Nanobody design against a glycolipid-binding domain-containing protein

The site on this target, a glycolipid-binding domain-containing protein from Phyllobacteriaceae, mixes aromatic rings, acidic side chains and exposed loop backbone. A binder has to cover the greasy parts without stripping water from polar groups that then find no hydrogen-bond partner. All structures and binding effects here are predictions from computer-built interfaces, not measurements.

Target sequence: MPEDVKIIRWREWDGPGLEHLVLQERAGEVSADSVAVCSGQTPFAVRYRIACDVGWHARRVVVDMIGSGRTLVLAADGDGRWTRDGLPMPELDGIFDPDLTITPFTNTLPIRRLQLSAGQSAEITTAFIDFPALTVVANPQRYTCLEEGRRYLYESRASDFRRELEIDRNGLVVDYPDFWRRG

Starting nanobody (VHH): QVQLQESGGGLVQAGGSLKLSCTASGLTSEINTMGWFRQIARKKREFVASILLYNDRTNYLDSVKGRFIISRDDAKNTLYLQMNSLKPEDTAVYYCAASESYIIYGIAEVYPYWGQGTQVTVSS

Predicted starting complex, target first:
């Protein structure tokens, strides 16, 4: 494996779902390529790819719903302007982070981008991508650094949902209580 | 098409209980989450509780944890909200909702199917 390639696996907390992520950081660019196998009454699998620039600003999100022909391409110009499948999405203006509901990987994006110190919080809005419908909405959230490089509080501002995330030295989730764990 | 109808609302004194029902028809295997939201006049709908149909995992608004219980009866296609220890601030129109989403976080924008609502009024 090239020196900057990491393989990360997550398991669903209470189910058979699994994710295999290949993460590459090269010349200050980030490439994530992953397959997630998701539980449900109608189980599904997703291949996704995310490209970020040097500042961990997401520039492209590609989603393929395996076996169905359904896809999604979100692209960002680096100045907070987005397209979905080539068409402008002004409702996402000023957003830098995608949030894919089938994976904890996208929690790493604001953690790495914001570089919060212990006790600091940041309010952000994400391009929230819900599965399996592939609905994209702007979603307000807050991240609080509880312990630099180790523990962060994630909060949805659309509800009172909150979870303390444990991360590794690369900002990748180790423990997302009730949802995912490293495995 | 998914159709939802709430019932069981009414007037109750503080400290009392009510049980809301939501009868569902047209549920498909692609519906993964059902939930309850509430709305005080001219405010956004507020998440109350949700349940994943796949494994009955639940999530609750913090202010109702320990007082409200979401449950369902598959045989009757009915979702329930048992509301105990009611407070005046629980006064609202309560809505049943359903979604293909696996998210139990209560983001109203990911619920395409809604009932018409039932009024709950808690007097002091």
């Amino acid at each position: 494996m090239p020196e900057d390639v990491k393989i990360i696996r997550w398991r669903e907390w209470d189910g058979p779902g699994l994710e295999h992520l290949v993460l590459q950081e090269r010349a200050g660019e980030v490439s994530a390529d992953s397959v997630a196998v998701c539980s449900g009454q109608t189980p599904f699998a997703v291949r996704y790819r995310i490209a970020c620039d040097v500042g961990w600003h997401a520039r492209r999100v590609v989603v393929d719903m395996i076996g169905s022909g359904r896809t999604l391409v979100l692209a960002a110009d680096g100045d907070g302007r987005w397209t979905r499948d080539g068409l402008p999405m002004p409702e996402l203006d000023g957003i830098f982070d995608p949030d894919l509901t089938i994976t904890p990987f996208t929690n790493t994006l604001p953690i790495r981008r914001l570089q919060l110190s212990a006790g600091q919080s940041a309010e952000i809005t994400t391009a929230f991508i819900d599965f399996p419908a592939l609905t994209v909405v702007a979603n307000p959230q807050r991240y609080t650094c509880l312990e630099e490089g180790r523990r962060y509080l994630y909060e949805s501002r659309a509800s009172d949902f909150r979870r303390e995330l444990e991360i590794d030295r690369n900002g990748l989730v180790v423990d997302y209580p009730d949802f995912w764990r490293r495995g | 098409q998914v159709q939802l109808q709430e019932s069981g609302g009414g007037l109750v004194q503080a400290g009392g209980s009510l049980k809301l029902s939501c009868t569902a028809s047209g549920l498909t295997s692609e519906i993964n989450t059902m939930g309850w939201f509430r709305q005080i006049a001219r405010k956004k709908r507020e998440f109350v509780a949700s349940i994943l149909l796949y494994n009955d995992r639940t999530n609750y608004l913090d202010s109702v944890k320990g007082r409200f219980i979401i449950s369902r009866d598959d045989a009757k296609n009915t979702l329930y909200l048992q509301m105990n220890s009611l407070k005046p601030e629980d006064t609202a129109v309560y809505y049943c909702a359903a979604s293909e989403s696996y998210i139990i976080y209560g983001i109203a924008e990911v619920y395409p199917y809604w009932g018409q609502g039932t009024q709950v009024t808690v007097s002091s």

Numbering is sequential along each chain and follows no antibody scheme. Each round mutates the baseline, meaning the best design so far, and is compared with it.

Round 1 makes L53→S in CDR2, and the bottom line is poorer predicted binding. Binder L53 only grazes target Q41, yet the serine variant cannot be placed reliably on the target. So slight a contact does not explain the loss. Leucine stays.

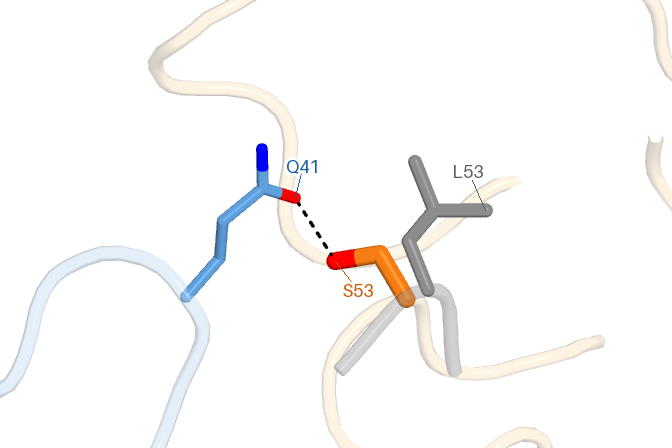
Binder L53→S near target Q41, with the old side chain in gray, the new one in orange and the target in blue. These views use one predicted model apiece and draw its polar contacts as dashes; the description keeps to bonds found in a majority of the models.

With Y54→G, R57→N and S101→D in round 2, the binder is expected to bind less tightly. In the baseline, Y54 lies against target S39 and G40, R57 hydrogen-bonds to the backbone of target D178, and S101 hydrogen-bonds to target D130. The variant has no dependable pose. An aspartate beside D130 may be repelled, but that cannot be separated from the other mutations, and all are dropped.

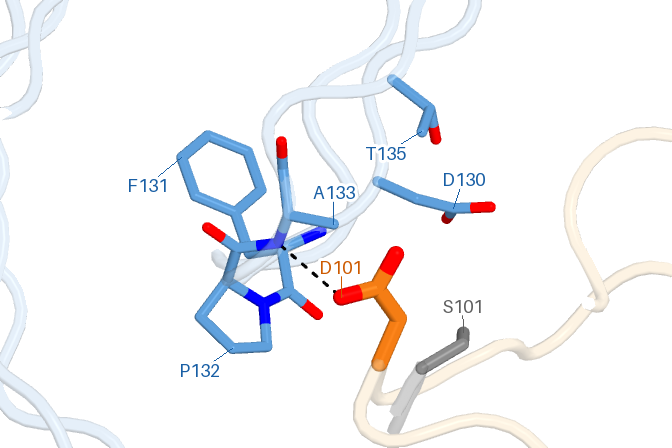
Binder S101→D with target D130, F131, P132, A133 and T135.

In the G106→R variant of round 3, the modelled association is weaker than in the baseline. This CDR3 glycine brushes target A158 and S159, and with arginine no clear binding mode emerges. There may be too little room, or the loop may need glycine's flexibility. G106 is retained.

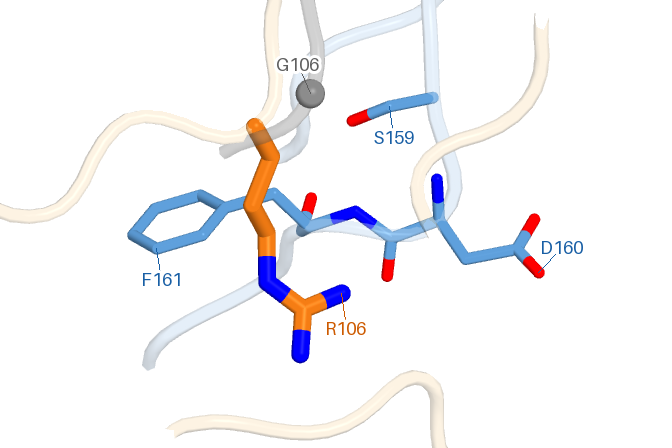
Binder G106→R with target S159, D160 and F161.

The bottom line on Y105→F, in round 4, is that predicted binding is about the same. The CDR3 ring still rests against target F161 and F179 and now also meets F128. This suggests that the ring matters more than its hydroxyl among these phenylalanines. The baseline keeps tyrosine.

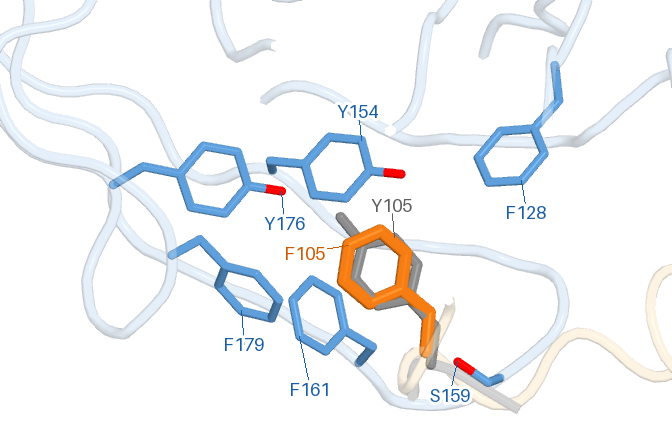
Binder Y105→F among target residues including F128, F161 and F179.

With S29→T in round 5, the binder is expected to bind about as tightly. Both residues offer a small hydroxyl side chain in CDR1, and both make backbone and side-chain hydrogen bonds to target T42. The mutation is not carried forward.

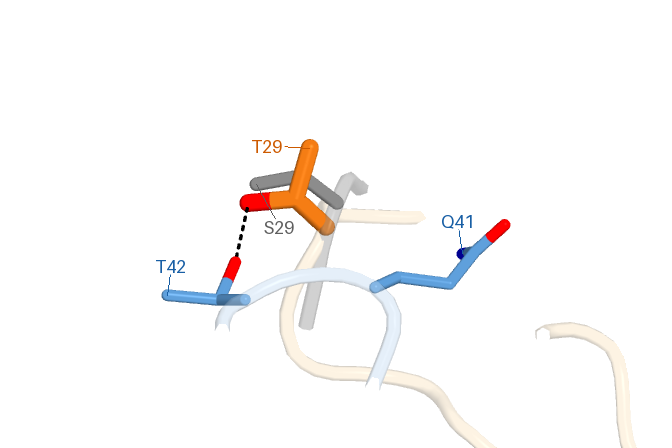
Binder S29→T beside target Q41 and T42.

In round 6, the I107→D variant has a weaker computed hold on the target. I107 in CDR3 leans on target F128, whereas the variant finds no convincing placement. A carboxylate is probably a poor substitute for hydrocarbon against a phenyl ring. Isoleucine stays.

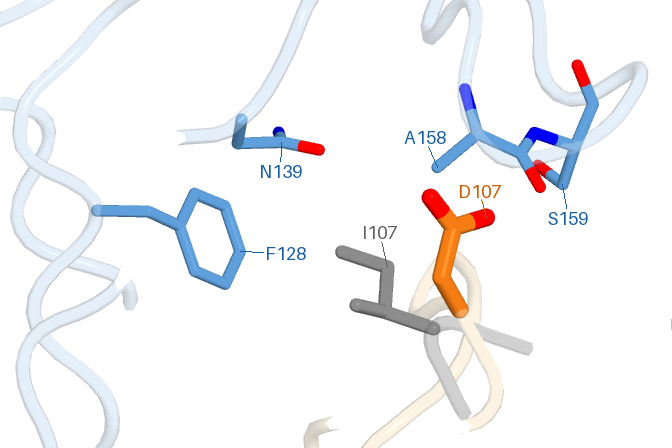
Binder I107→D, laid onto the earlier design's pose, with target F128, N139, A158 and S159.

Round 7 makes Y102→E, and the upshot is poorer predicted binding. Y102 in CDR3 hydrogen-bonds to the backbone of target S39 and T42 and nestles against S39, G40, F44 and P132. The variant's pose is uncertain, plausibly because a charged, flexible chain cannot fill the ring's place. Tyrosine remains.

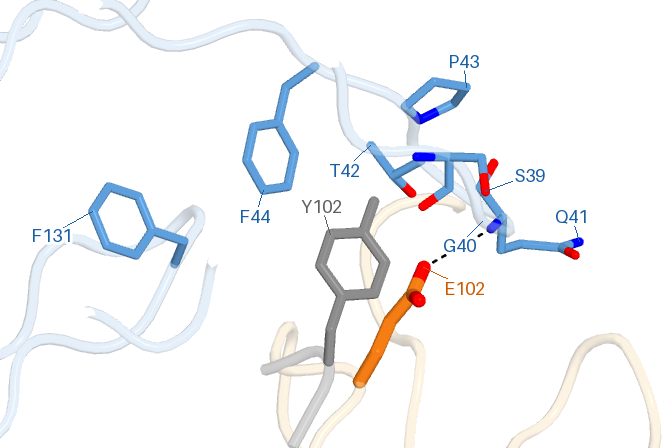
Binder Y102→E with the target's S39 to F44 stretch and F131.

With S29→Y in round 8, binding is expected to be looser. Serine's hydrogen bonds to target T42 give way to a complex that cannot be modelled with confidence. Since threonine is tolerated, bulk is the likely problem. The baseline is unchanged.

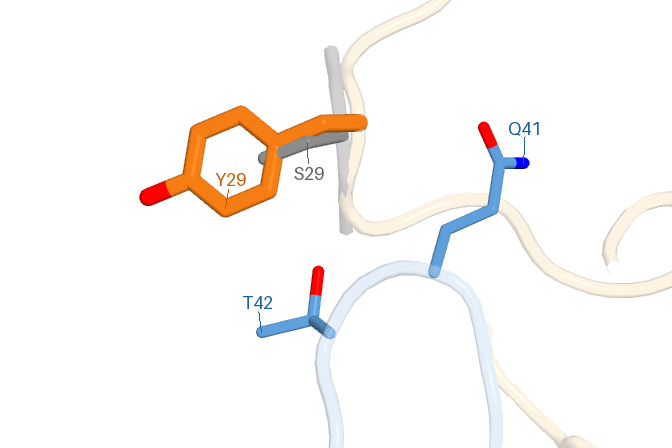
Binder S29→Y beside target Q41 and T42.

In round 9, the variant with S29→D, Y54→I and I103→Q is predicted to bind far more strongly than the baseline. D29 keeps the backbone hydrogen bond to target T42 but not the side-chain one. I54 touches target G40 and no longer S39, and Q103 meets target F179 where isoleucine met T101 and F128. Binder Y102 also gains a backbone-to-backbone hydrogen bond with target F131, so CDR3 may be seated better. No single mutation can take the credit, and all three enter the new baseline.

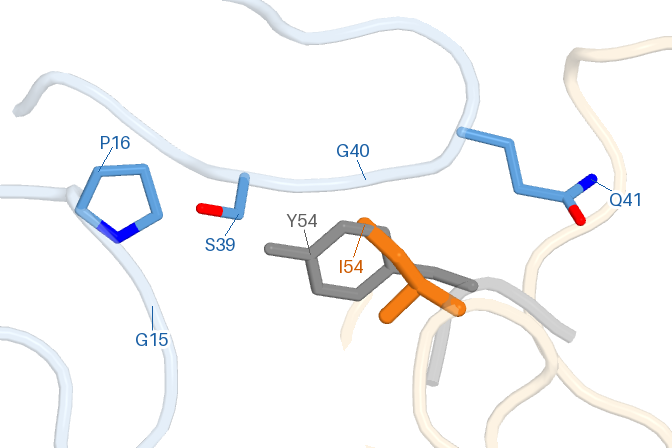
Binder Y54→I with target G15, P16, S39, G40 and Q41.

The bottom line on Y102→F, in round 10, is much poorer predicted binding. In this baseline, Y102 hydrogen-bonds to target E12 and to the backbone of S39 and F131. Phenylalanine still touches target S39, G40 and F44 but loses those bonds and the contact with C38, while binder D29 lets go of target T42. A new salt bridge from binder R57 to target D178 and a contact from binder E30 to T42 do not compensate. The hydroxyl appears to help position the ring, and tyrosine stays.

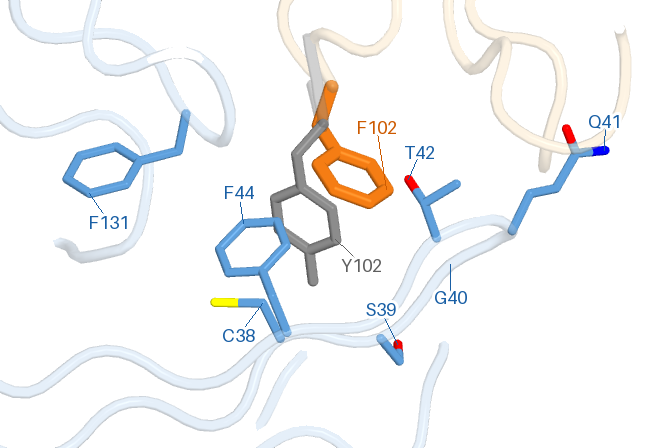
Binder Y102→F with target residues including C38, S39, G40, F44 and F131.

With D56→S in round 11, the binder is expected to hold about as tightly. Neither residue at this CDR2 position makes a lasting contact with the target, which fits the result. D56 is kept.

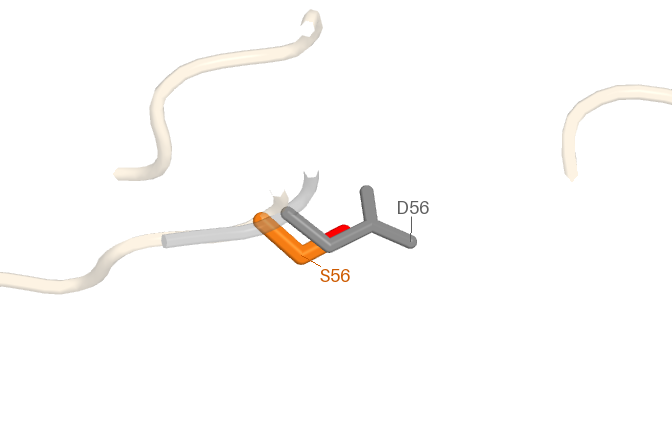
Binder D56→S, with no target residue close enough to be drawn.

In the I104→G variant of round 12, modelled binding is stronger than in the baseline. Isoleucine only skims target F179, and glycine has no consistent contact. The gains are further along CDR3, where I107 reaches target N139 and E109 reaches target V137. Removing a branched side chain may let the loop settle more closely. G104 joins the baseline.

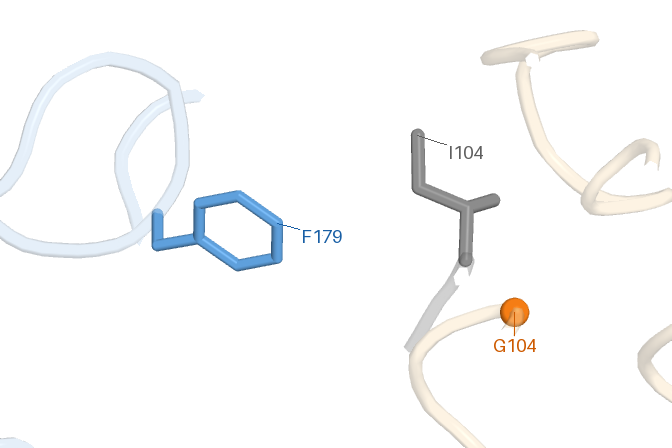
Binder I104→G near target F179.

Round 13 makes I31→M, which leaves predicted binding essentially unaffected. Either residue makes a backbone hydrogen bond to target Q41, an interaction that needs no particular side chain. I31 remains.

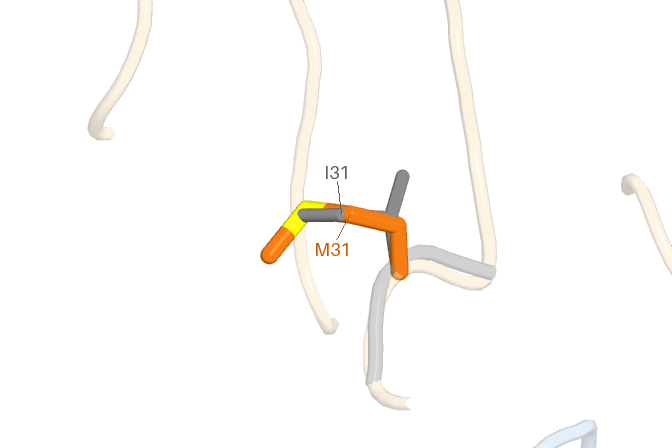
Binder I31→M, with no target residue near enough to be shown.

With Q103→V in round 14, binding is expected to be about as tight. Valine touches target T101 in place of F179. Binder D29 and N32 lose their hydrogen bonds to target T42 and Q41, and binder I54 leaves target G40. The contacts do not explain why these losses cost so little. Q103 stays.

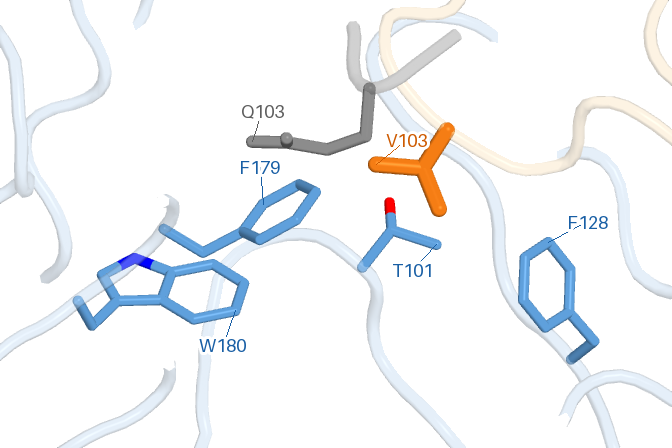
Binder Q103→V with target T101, F128, F179 and W180.

In round 15, the variant with I31→V, R57→F and S101→N has a far weaker predicted hold on the target. V31 preserves the backbone bond to target Q41. F57 meets target F161 and F179 but gives up arginine's salt bridge to D14 and hydrogen bond to the D178 backbone. N101 trades serine's hydrogen bond to target D130 for bonds to T135 and the A133 backbone.

CDR3 also rearranges: Q103 and G104 gain backbone bonds to target D130, while Y102, Y105 and E109 lose target C38, T101 and V137, respectively. Either the lost charge pairing or the shifted loop could be responsible. None of these mutations is kept.

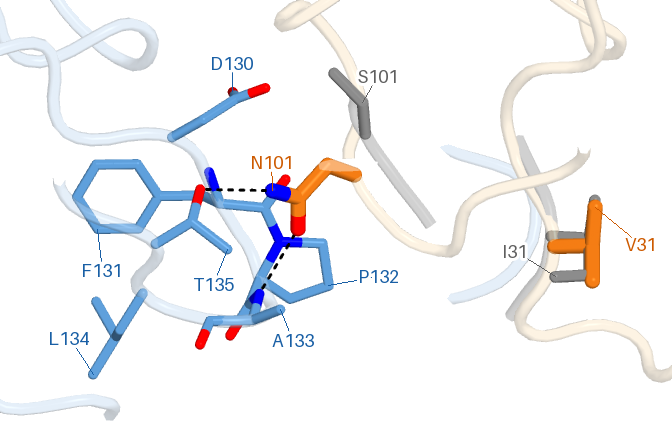
Binder S101→N and I31→V, with target D130 through T135.

The bottom line on N32→K, in round 16, is much poorer predicted binding. N32 in CDR1 hydrogen-bonds to the backbone of target Q41, and the lysine variant yields no trustworthy pose. A long, charged side chain probably cannot reproduce the short amide's geometry. Asparagine is retained.

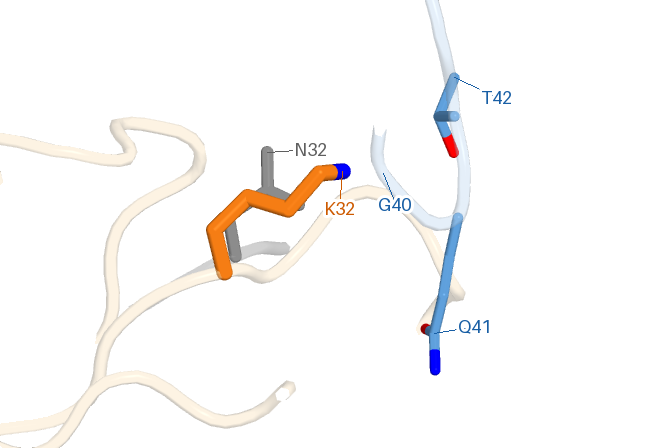
Binder N32→K with target G40, Q41 and T42.

With I54→Y in round 17, the binder is expected to bind more tightly. Isoleucine touches only target G40, while the restored tyrosine spans S39, G40 and Q41, probably because a flat ring lies well on exposed loop backbone. Binder L61, E100 and Y102 gain contacts with target D160, A133 and F131, respectively, although I107 loses target N139. Y54 is adopted. Round 9 may therefore have succeeded despite Y54→I, though the surrounding sequence has since changed.

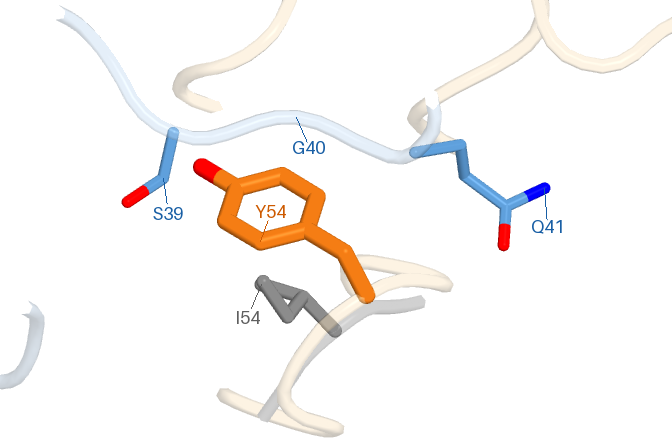
Binder I54→Y with target S39, G40 and Q41.

The best design overall carries S29→D, I103→Q and I104→G. Its interface is modelled with confidence, and it is predicted to bind far better than the starting nanobody.

Final sequence: QVQLQESGGGLVQAGGSLKLSCTASGLTDEINTMGWFRQIARKKREFVASILLYNDRTNYLDSVKGRFIISRDDAKNTLYLQMNSLKPEDTAVYYCAASESYQGYGIAEVYPYWGQGTQVTVSS

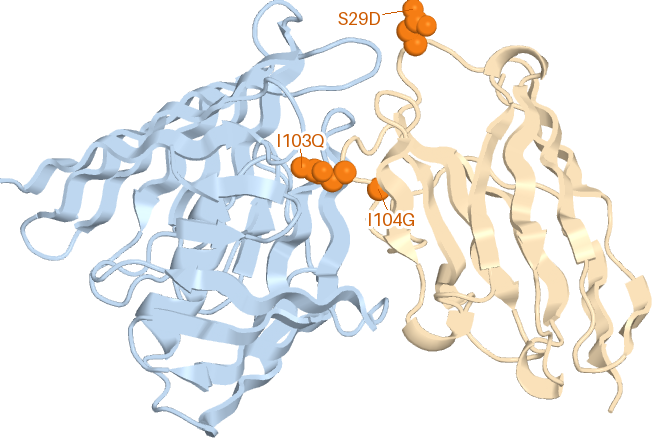
The whole final complex, with the target in pale blue, the binder in pale orange and side chains that differ from the start as orange spheres.

The predictions favor an interface centred on CDR3. Binder position 102 prefers tyrosine, set against target C38, F44 and F131 and bonded to the F131 backbone. Both glutamate and phenylalanine fare worse, although the earlier side-chain hydrogen bonds are not seen in the final model. The target's F128, F161 and F179 patch suits an aromatic ring at binder 105 and a hydrophobic residue at 107. Glycine is favored at binder 104 and 106, while 103 accepts glutamine or valine.

Along the target's S39 to T42 loop, the predictions favor tyrosine at binder 54, asparagine at 32 and a compact residue at 29, with some freedom at 31. Binder R57 and S101 supply polar partners for target D178 and D130 and seem worth keeping, though neither is tested alone. The changes to avoid are acids at binder 102 or 107, large side chains at 29, 32 or 106, and serine in place of L53.